The surface to be covered belongs to an autophagy-related protein. It runs from a basic patch beside an exposed strand across to a helix that offers both hydrophobic and charged side chains. The binder is a nanobody of 123 residues.

Target sequence: MARTSFKMEHDLEKRQSESARIRDKYPDRIPVIVEKAGKTDVPEIDKKKYLVPADLTVGQFVYVVRKRIKLSPEKAIFVFVKNTLPPTASLMSAIYEENKDEDGFLYMTYSGENTFGSA

Starting nanobody: QVQLQESGGGLVQAGGSLRLSCTTSGLSSNFLGLSWFRQAPGEEREFVGAIYIEDGFTDYADSVKGRFTISRDNAKNTFYLQMNSLKTEDTAVYYCAALVPTKSPELDATYYWGQGTQVTVSS

Modelled complex:
Amino acid sequence: MARTSFKMEHDLEKRQSESARIRDKYPDRIPVIVEKAGKTDVPEIDKKKYLVPADLTVGQFVYVVRKRIKLSPEKAIFVFVKNTLPPTASLMSAIYEENKDEDGFLYMTYSGENTFGSA
Amino acid sequence: QVQLQESGGGLVQAGGSLRLSCTTSGLSSNFLGLSWFRQAPGEEREFVGAIYIEDGFTDYADSVKGRFTISRDNAKNTFYLQMNSLKTEDTAVYYCAALVPTKSPELDATYYWGQGTQVTVSS
Repeated sequence: MARTSFKMEHDLEKRQSESARIRDKYPDRIPVIVEKAGKTDVPEIDKKKYLVPADLTVGQFVYVVRKRIKLSPEKAIFVFVKNTLPPTASLMSAIYEENKDEDGFLYMTYSGENTFGSA
Repeated sequence: QVQLQESGGGLVQAGGSLRLSCTTSGLSSNFLGLSWFRQAPGEEREFVGAIYIEDGFTDYADSVKGRFTISRDNAKNTFYLQMNSLKTEDTAVYYCAALVPTKSPELDATYYWGQGTQVTVSS
């Protein structure tokens, strides 16, 4: 067992309560859970919960993640929602409304490869 | 303090060109990128494009791809939006916005916005 997911660490009721608190306090922000997809040559992230502006694009969110994991400029990461690469120009608010979990969080994974699960 | 100031807006005929400028001051060395947005009356704000500081990469909305180009003047912290082949549907107030990471325990990034510049494309 190399790592645990956010859903394994927190039961549904606690996840629902936390997302509701965030949405009440910051209605113009999107609550996102970011986790590494498999084993790739990119750093592990130690912070999973992100709160970002609703009008941030997916492409801009990639740079928020890059900064957090201190990824070298020449290395790429790819960010997935439900095993699919979303368009970079899509707004996080639109992705959230279409893909939010029952717990109220948007789940995203990152990989150094453009194919989900290949590492 | 962070300040962004757009300039270069105006009236232009369809098919014409216009270059907008965004002059920045007070930005920390850790800002992530500069974006352009636009908003027509009664409509939601629309992403136009962005340039990222880390690698110079640019990205554009489909509606402007191939017609608009974002660039940076390295010497003066000025960003440009070159708009070619303008259409009447490009009429809007154009805003530049800087994406800055925050150190807030509950927020990870925020935008700082300029005041906007009007672009009007006549037929």

All structures and binding outcomes here are computed, and none is measured. Numbering is sequential along each chain and follows no antibody scheme.

At the start, the binder's CDR1 and CDR2 loops face the target helix carrying Gln60, Tyr63, Val64, Arg66 and Lys67. CDR3 lies along the target strand at Tyr50 and Leu51 and reaches the basic Arg21, Lys25 and Lys47. Each round makes one or more substitutions in the incumbent, the best design so far, and is judged against it.

Round 1 is D59G, in CDR2, which I read as a large predicted loss for binding. Binder Asp59 hydrogen-bonds to Thr88 in a target loop. Glycine cannot supply that bond and also makes the backbone more flexible. Either may matter, but the variant cannot be placed reliably on the target, so its contacts are unknown.

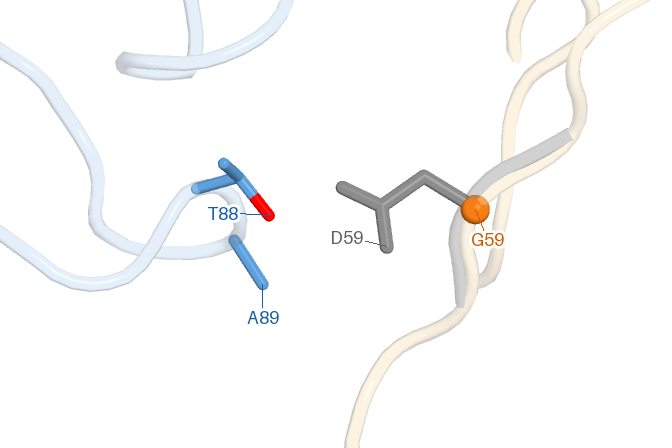
D59G laid onto the earlier pose near target Thr88 and Ala89, with the old side chain gray, the new residue orange and the target blue. Only one of the repeated predictions is pictured each time, with dashes for its possible hydrogen bonds; some don't hold up in repeat predictions, and the text doesn't count them.

Incorporating D108Y in round 2 is expected to reduce affinity sharply. In CDR3, Asp108 forms a salt bridge with target Lys47, rests against Tyr50, and bonds to the Leu51 backbone through both its side chain and its main chain. Tyrosine is uncharged and much larger, so it may fit poorly here, although no dependable bound structure emerges to show this.

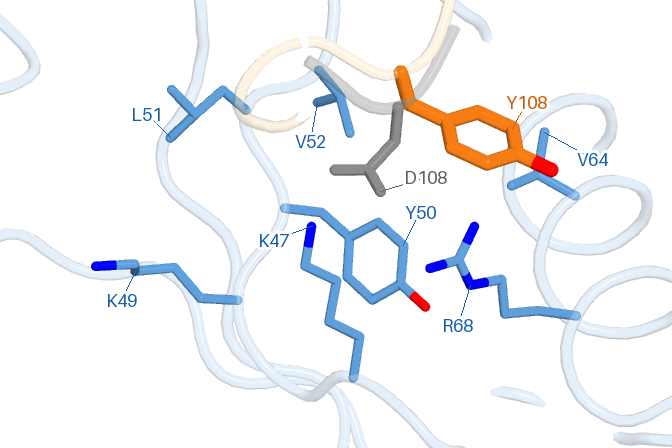
D108Y beside target Lys47, Tyr50 and Leu51.

In round 3, F57K is predicted to be favorable for binding, and the variant becomes the incumbent. This CDR2 position only grazes target Tyr63, whether it holds phenylalanine or lysine. Lysine generally suits an exposed site better, but the contacts do not explain the gain.

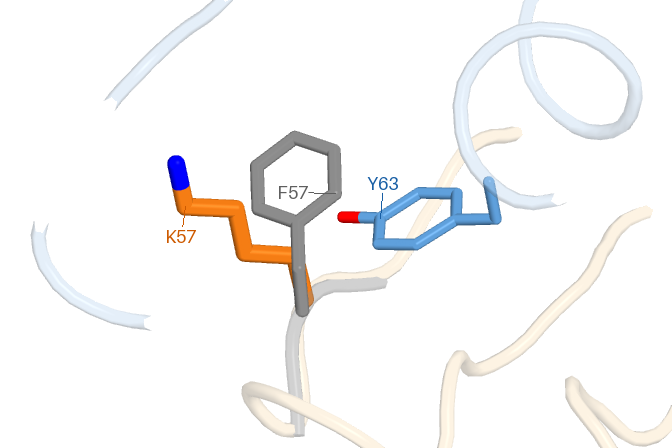
F57K near target Tyr63.

Computationally, the binder carrying D55E in round 4 binds far less well than the incumbent. The binder's Asp55, in CDR2, lies against target Tyr63 and hydrogen-bonds to it. Glutamate keeps the packing but loses the bond. Since the charge is unchanged, the likely fault is reach: an extra methylene can carry a carboxylate past its partner.

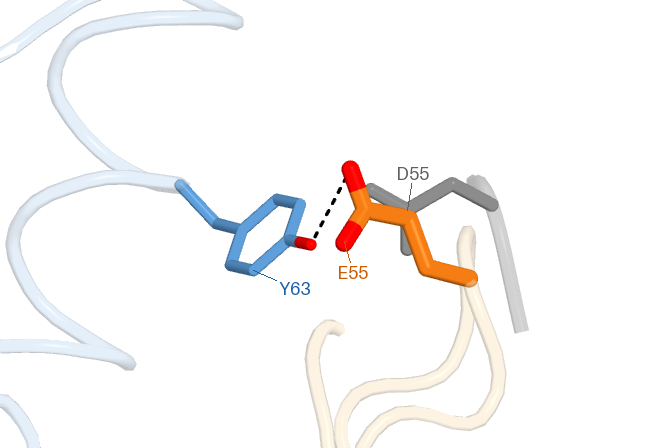
D55E next to target Tyr63.

Following P101L/L107I in round 5, predicted affinity increases, and both CDR3 substitutions are carried forward. Pro101 has no lasting contact with the target, whereas leucine reaches target Val64 and Lys67. At binder position 107, isoleucine keeps target Arg29 and trades Leu51 for Tyr26. The added hydrophobic cover on the helix is an attractive explanation, but neither substitution can be credited alone.

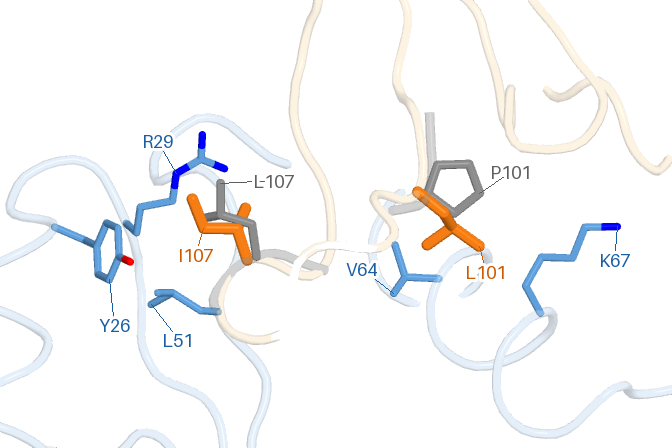
P101L/L107I with target Tyr26, Arg29, Leu51, Val64 and Lys67.

Applied to this binder in round 6, Y52F is predicted to be roughly neutral, so tyrosine stays. Either ring at this CDR2 position lies against target Gln60 and Tyr63, and phenylalanine also meets Gly59. The ring seems to matter more than its hydroxyl.

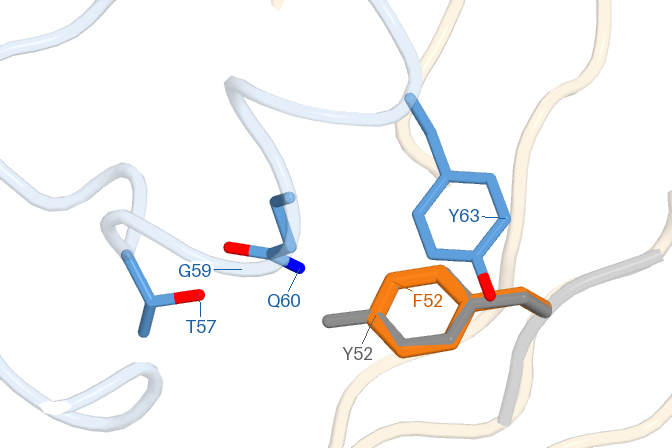
Y52F against target Gly59, Gln60 and Tyr63.

Round 7 brings L32G/D108A, a large loss for binding as modelled. In CDR1, Leu32 covers target Val64 and Lys67, while glycine merely brushes Tyr63. Binder Ala108 keeps the main-chain bond to target Leu51, but loses the side-chain bond and the salt bridges, here to both Lys47 and Arg68. Binder Tyr52 and Asp55 also let go of target Tyr63. The disturbance thus spreads into CDR2, and we cannot divide the blame.

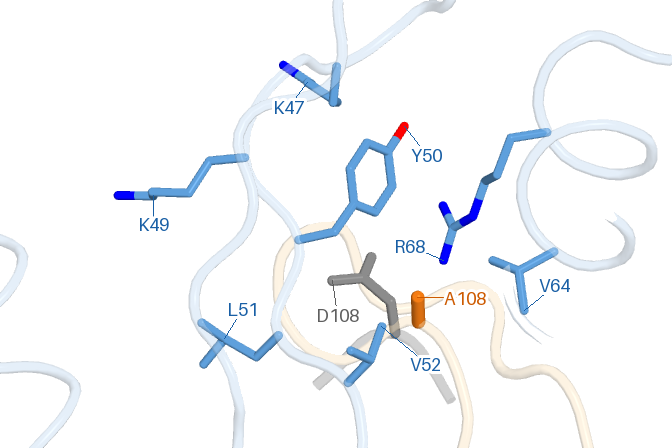
D108A among target Lys47, Tyr50, Leu51 and Arg68.

Incorporating D59N/E106N in round 8 is predicted to reduce affinity greatly. Glu106 in CDR3 forms salt bridges with target Arg21 and Lys25 and a hydrogen bond with Tyr26, and the shorter, neutral asparagine keeps none of them. Binder Asn59 likewise loses the bond to target Thr88. The amides reproduce neither acid's contacts, though their separate costs are unknown.

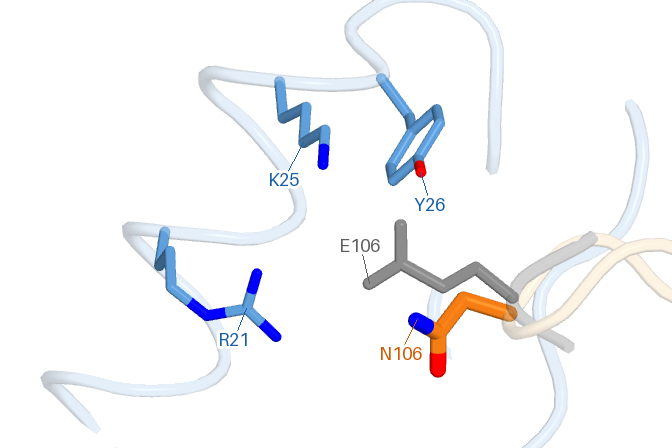
E106N facing target Arg21, Lys25 and Tyr26.

In round 9, S35Q/D59S is unfavorable for computed binding. Gln35 in CDR1 preserves serine's hydrogen bond to target Gln60 and adds packing, but binder Tyr111 loses its own bond to that residue. Binder Ser59 makes no persistent contact. The missing bond to target Thr88 is again a suspect, as is crowding around Gln60.

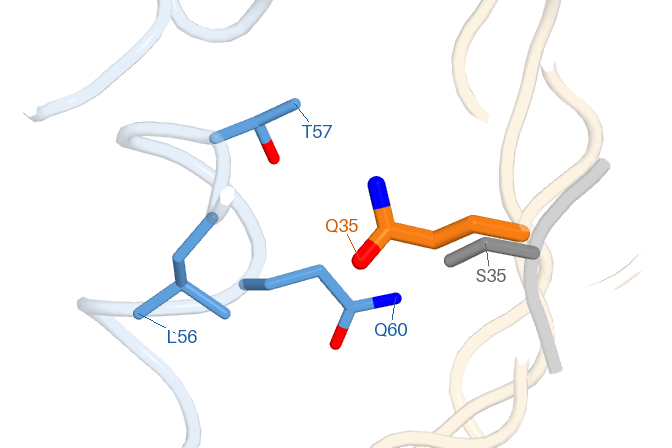
S35Q near target Leu56, Thr57 and Gln60.

The binder carrying E54W in round 10 is computed to bind less well than the incumbent. Glu54 in CDR2 rests on target Tyr63 and pairs with Arg66. Tryptophan touches both and extends to Pro73, but cannot form the salt bridge. The broader contact apparently fails to repay the lost charge pairing.

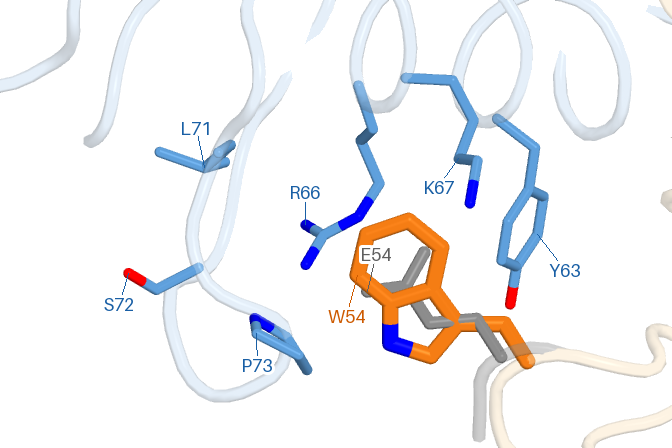
E54W with target Tyr63, Arg66 and Pro73.

Modelled affinity rises following Y111F in round 11, giving a new incumbent. This CDR3 ring sits against target Pro53, Asp55, Leu56 and Gln60. Phenylalanine keeps all that packing while giving up hydrogen bonds to target Gln60 and the target Asp55 backbone. A hydroxyl must shed water to enter an interface, and perhaps these bonds do not cover that cost. The contacts alone do not account for the improvement.

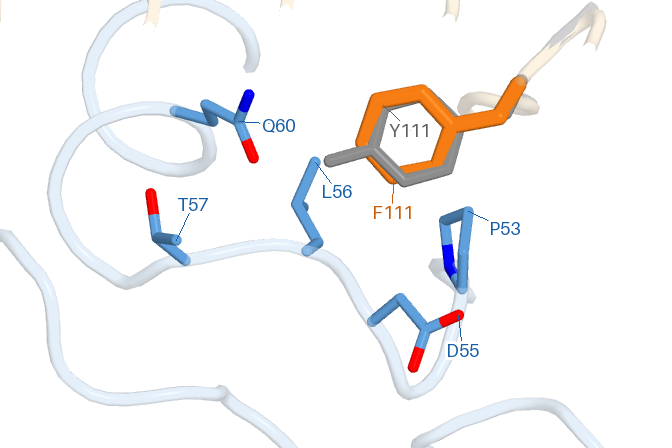
Y111F against target Pro53, Asp55, Leu56 and Gln60.

Applied in round 12, L32Q/I107F is predicted to be detrimental to binding. The polar Gln32 keeps contact with target Lys67 but leaves the hydrophobic Val64. Binder Phe107 adds contact with target Leu51, yet its neighbor Glu106 loses the salt bridge to target Lys25, and binder Tyr52 loses a bond to the Gln60 backbone. Either substitution could be responsible.

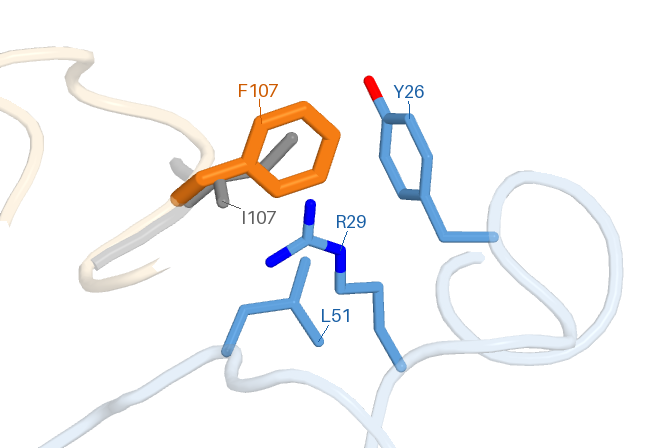
I107F beside target Tyr26, Arg29 and Leu51.

Round 13 returns to Y52F, and I read the prediction as a non-event for binding. In this incumbent, binder Tyr52 hydrogen-bonds to the backbone of target Gln60. Phenylalanine drops that bond and still lies on Gln60 and Tyr63, which suggests that the bond is worth little. Tyrosine is retained.

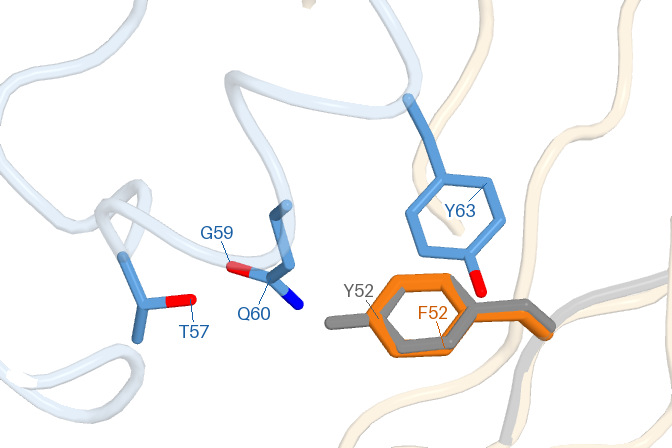
Y52F near target Gln60 and Tyr63.

Incorporating D108V/A109L in round 14's usual CDR3 fashion is set aside here; the substitutions of round 14 are E54Q/L99I, and they are expected to reduce affinity. Binder Gln54 stays on target Tyr63 without the salt bridge to Arg66. In CDR3, Ile99 keeps target Leu56 but exchanges Gln60 for Pro53, and binder Phe111 and Tyr52 also lose contacts with Gln60. The lost charge pair echoes round 10, though the looser hold on Gln60 may contribute.

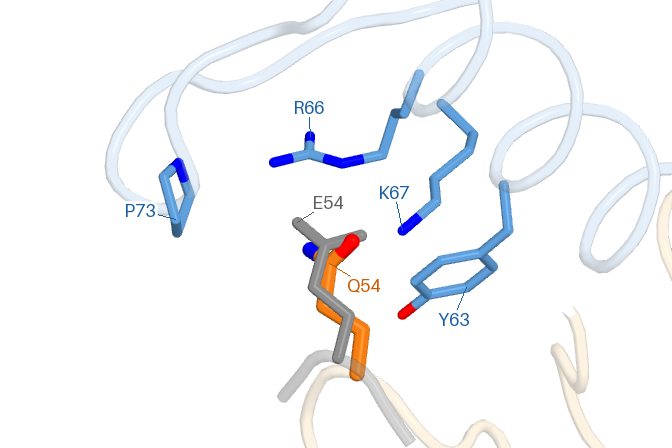
E54Q with target Tyr63, Arg66 and Lys67.

In round 15, D108V/A109L is about neutral for predicted binding and is not adopted. Val108 gives up the salt bridge to target Lys47 and the bonds to Leu51, resting instead on Tyr26 and Leu51. Binder Leu109 takes over the main-chain bond to Leu51 and reaches target Val52, Phe61 and Val64, while binder Leu32 loses its helix contacts. New hydrophobic packing plausibly offsets the losses, so an unchanged outcome can conceal a rearranged interface.

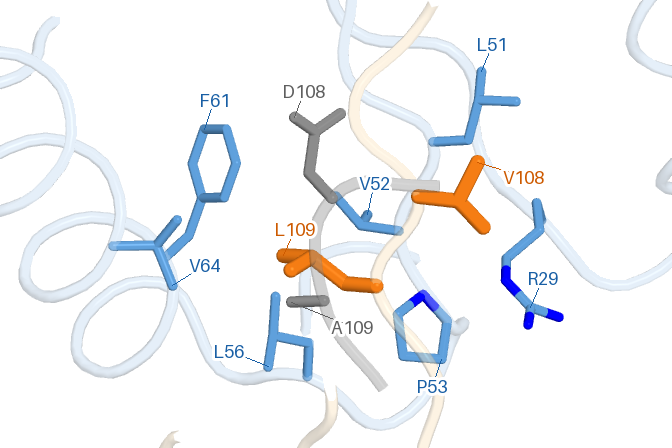
D108V/A109L among target Leu51, Val52, Phe61 and Val64.

Computationally, the binder carrying L32R/I107F in round 17 is best discussed after round 16, whose substitution is S35T; with S35T, modelled binding is comparable to the incumbent's. Serine and threonine at this CDR1 position both hydrogen-bond to target Gln60. The extra methyl group seems to be tolerated without adding anything, and serine stays.

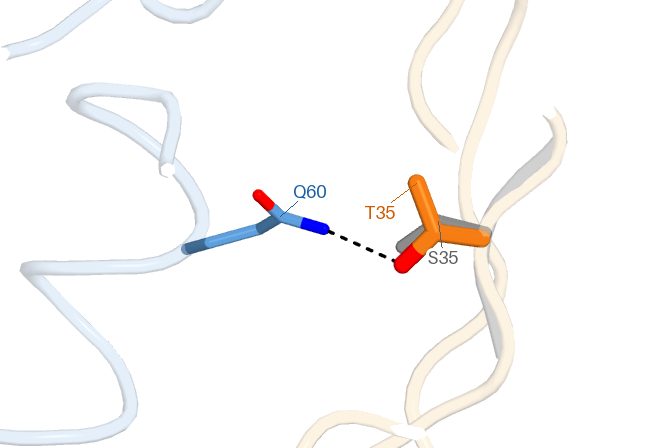
S35T next to target Gln60.

Following L32R/I107F in round 17, predicted affinity falls steeply. Arg32 puts a positive charge near target Lys67, where leucine supplies hydrophobic packing. Binder Phe107 touches the same target residues as in round 12, so charge repulsion is a reasonable explanation for the heavier loss. Binder Asp55 also loses its packing on target Tyr63.

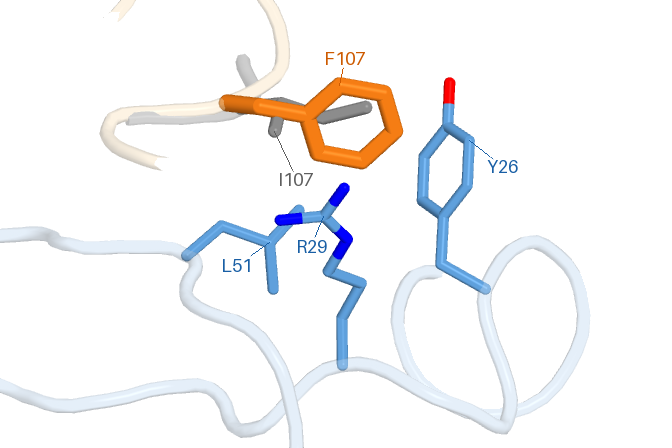
I107F with target Tyr26, Arg29 and Leu51.

Applied in round 18, D108E is predicted to be detrimental to binding. Glutamate pairs with target Lys47, adds a salt bridge to Arg68, and retains the Tyr50 contact and the main-chain bond to Leu51. It loses the side-chain bond to the Leu51 backbone. As at binder position 55, the shorter acid appears to have the better geometry.

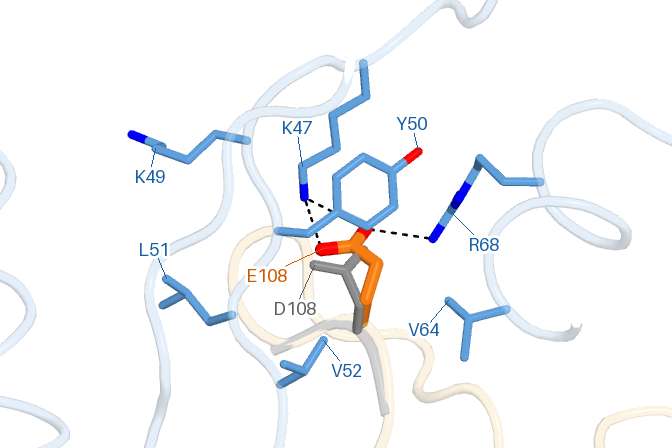
D108E beside target Lys47, Tyr50, Leu51 and Arg68.

The best design overall is the incumbent from round 11, carrying F57K/P101L/L107I/Y111F. It is predicted to bind far better than the starting nanobody, and its interface is modelled with confidence.

Final sequence: QVQLQESGGGLVQAGGSLRLSCTTSGLSSNFLGLSWFRQAPGEEREFVGAIYIEDGKTDYADSVKGRFTISRDNAKNTFYLQMNSLKTEDTAVYYCAALVLTKSPEIDATFYWGQGTQVTVSS

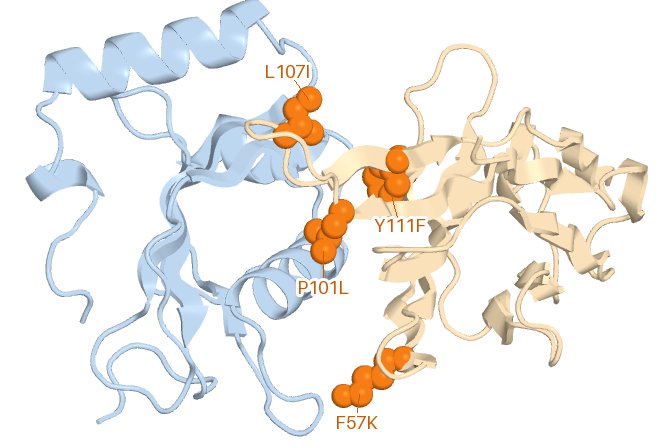
The whole final complex, with the target pale blue, the binder pale orange and the side chains of F57K/P101L/L107I/Y111F as orange spheres.

For this target, the predictions favor precisely placed acids on the binder: Glu54 at target Arg66, Asp55 at Tyr63, Asp59 at Thr88, Glu106 at Arg21 and Lys25, and Asp108 at Lys47 and the Leu51 backbone. The evidence for Glu106 comes only from a paired substitution. Asp108 is replaced without cost only by valine together with Leu109, a pair that preserves main-chain bonding to the target strand.

They also favor hydrophobic side chains between those polar contacts: binder Leu32 and Leu101 over target Val64 and Lys67, Leu99 and Phe111 around Leu56 and Gln60, and Ile107 against Tyr26 and Arg29. Of these, only Phe111 is tested alone. On the binder, position 35 accepts serine or threonine, position 52 accepts tyrosine or phenylalanine, and position 57 does better with lysine than with phenylalanine.

The predictions argue against lengthening Asp55 or Asp108, removing an interface acid without compensation, and putting a positive charge near target Lys67. Bulk or a hydrogen bond for its own sake brings no dependable gain in predicted binding.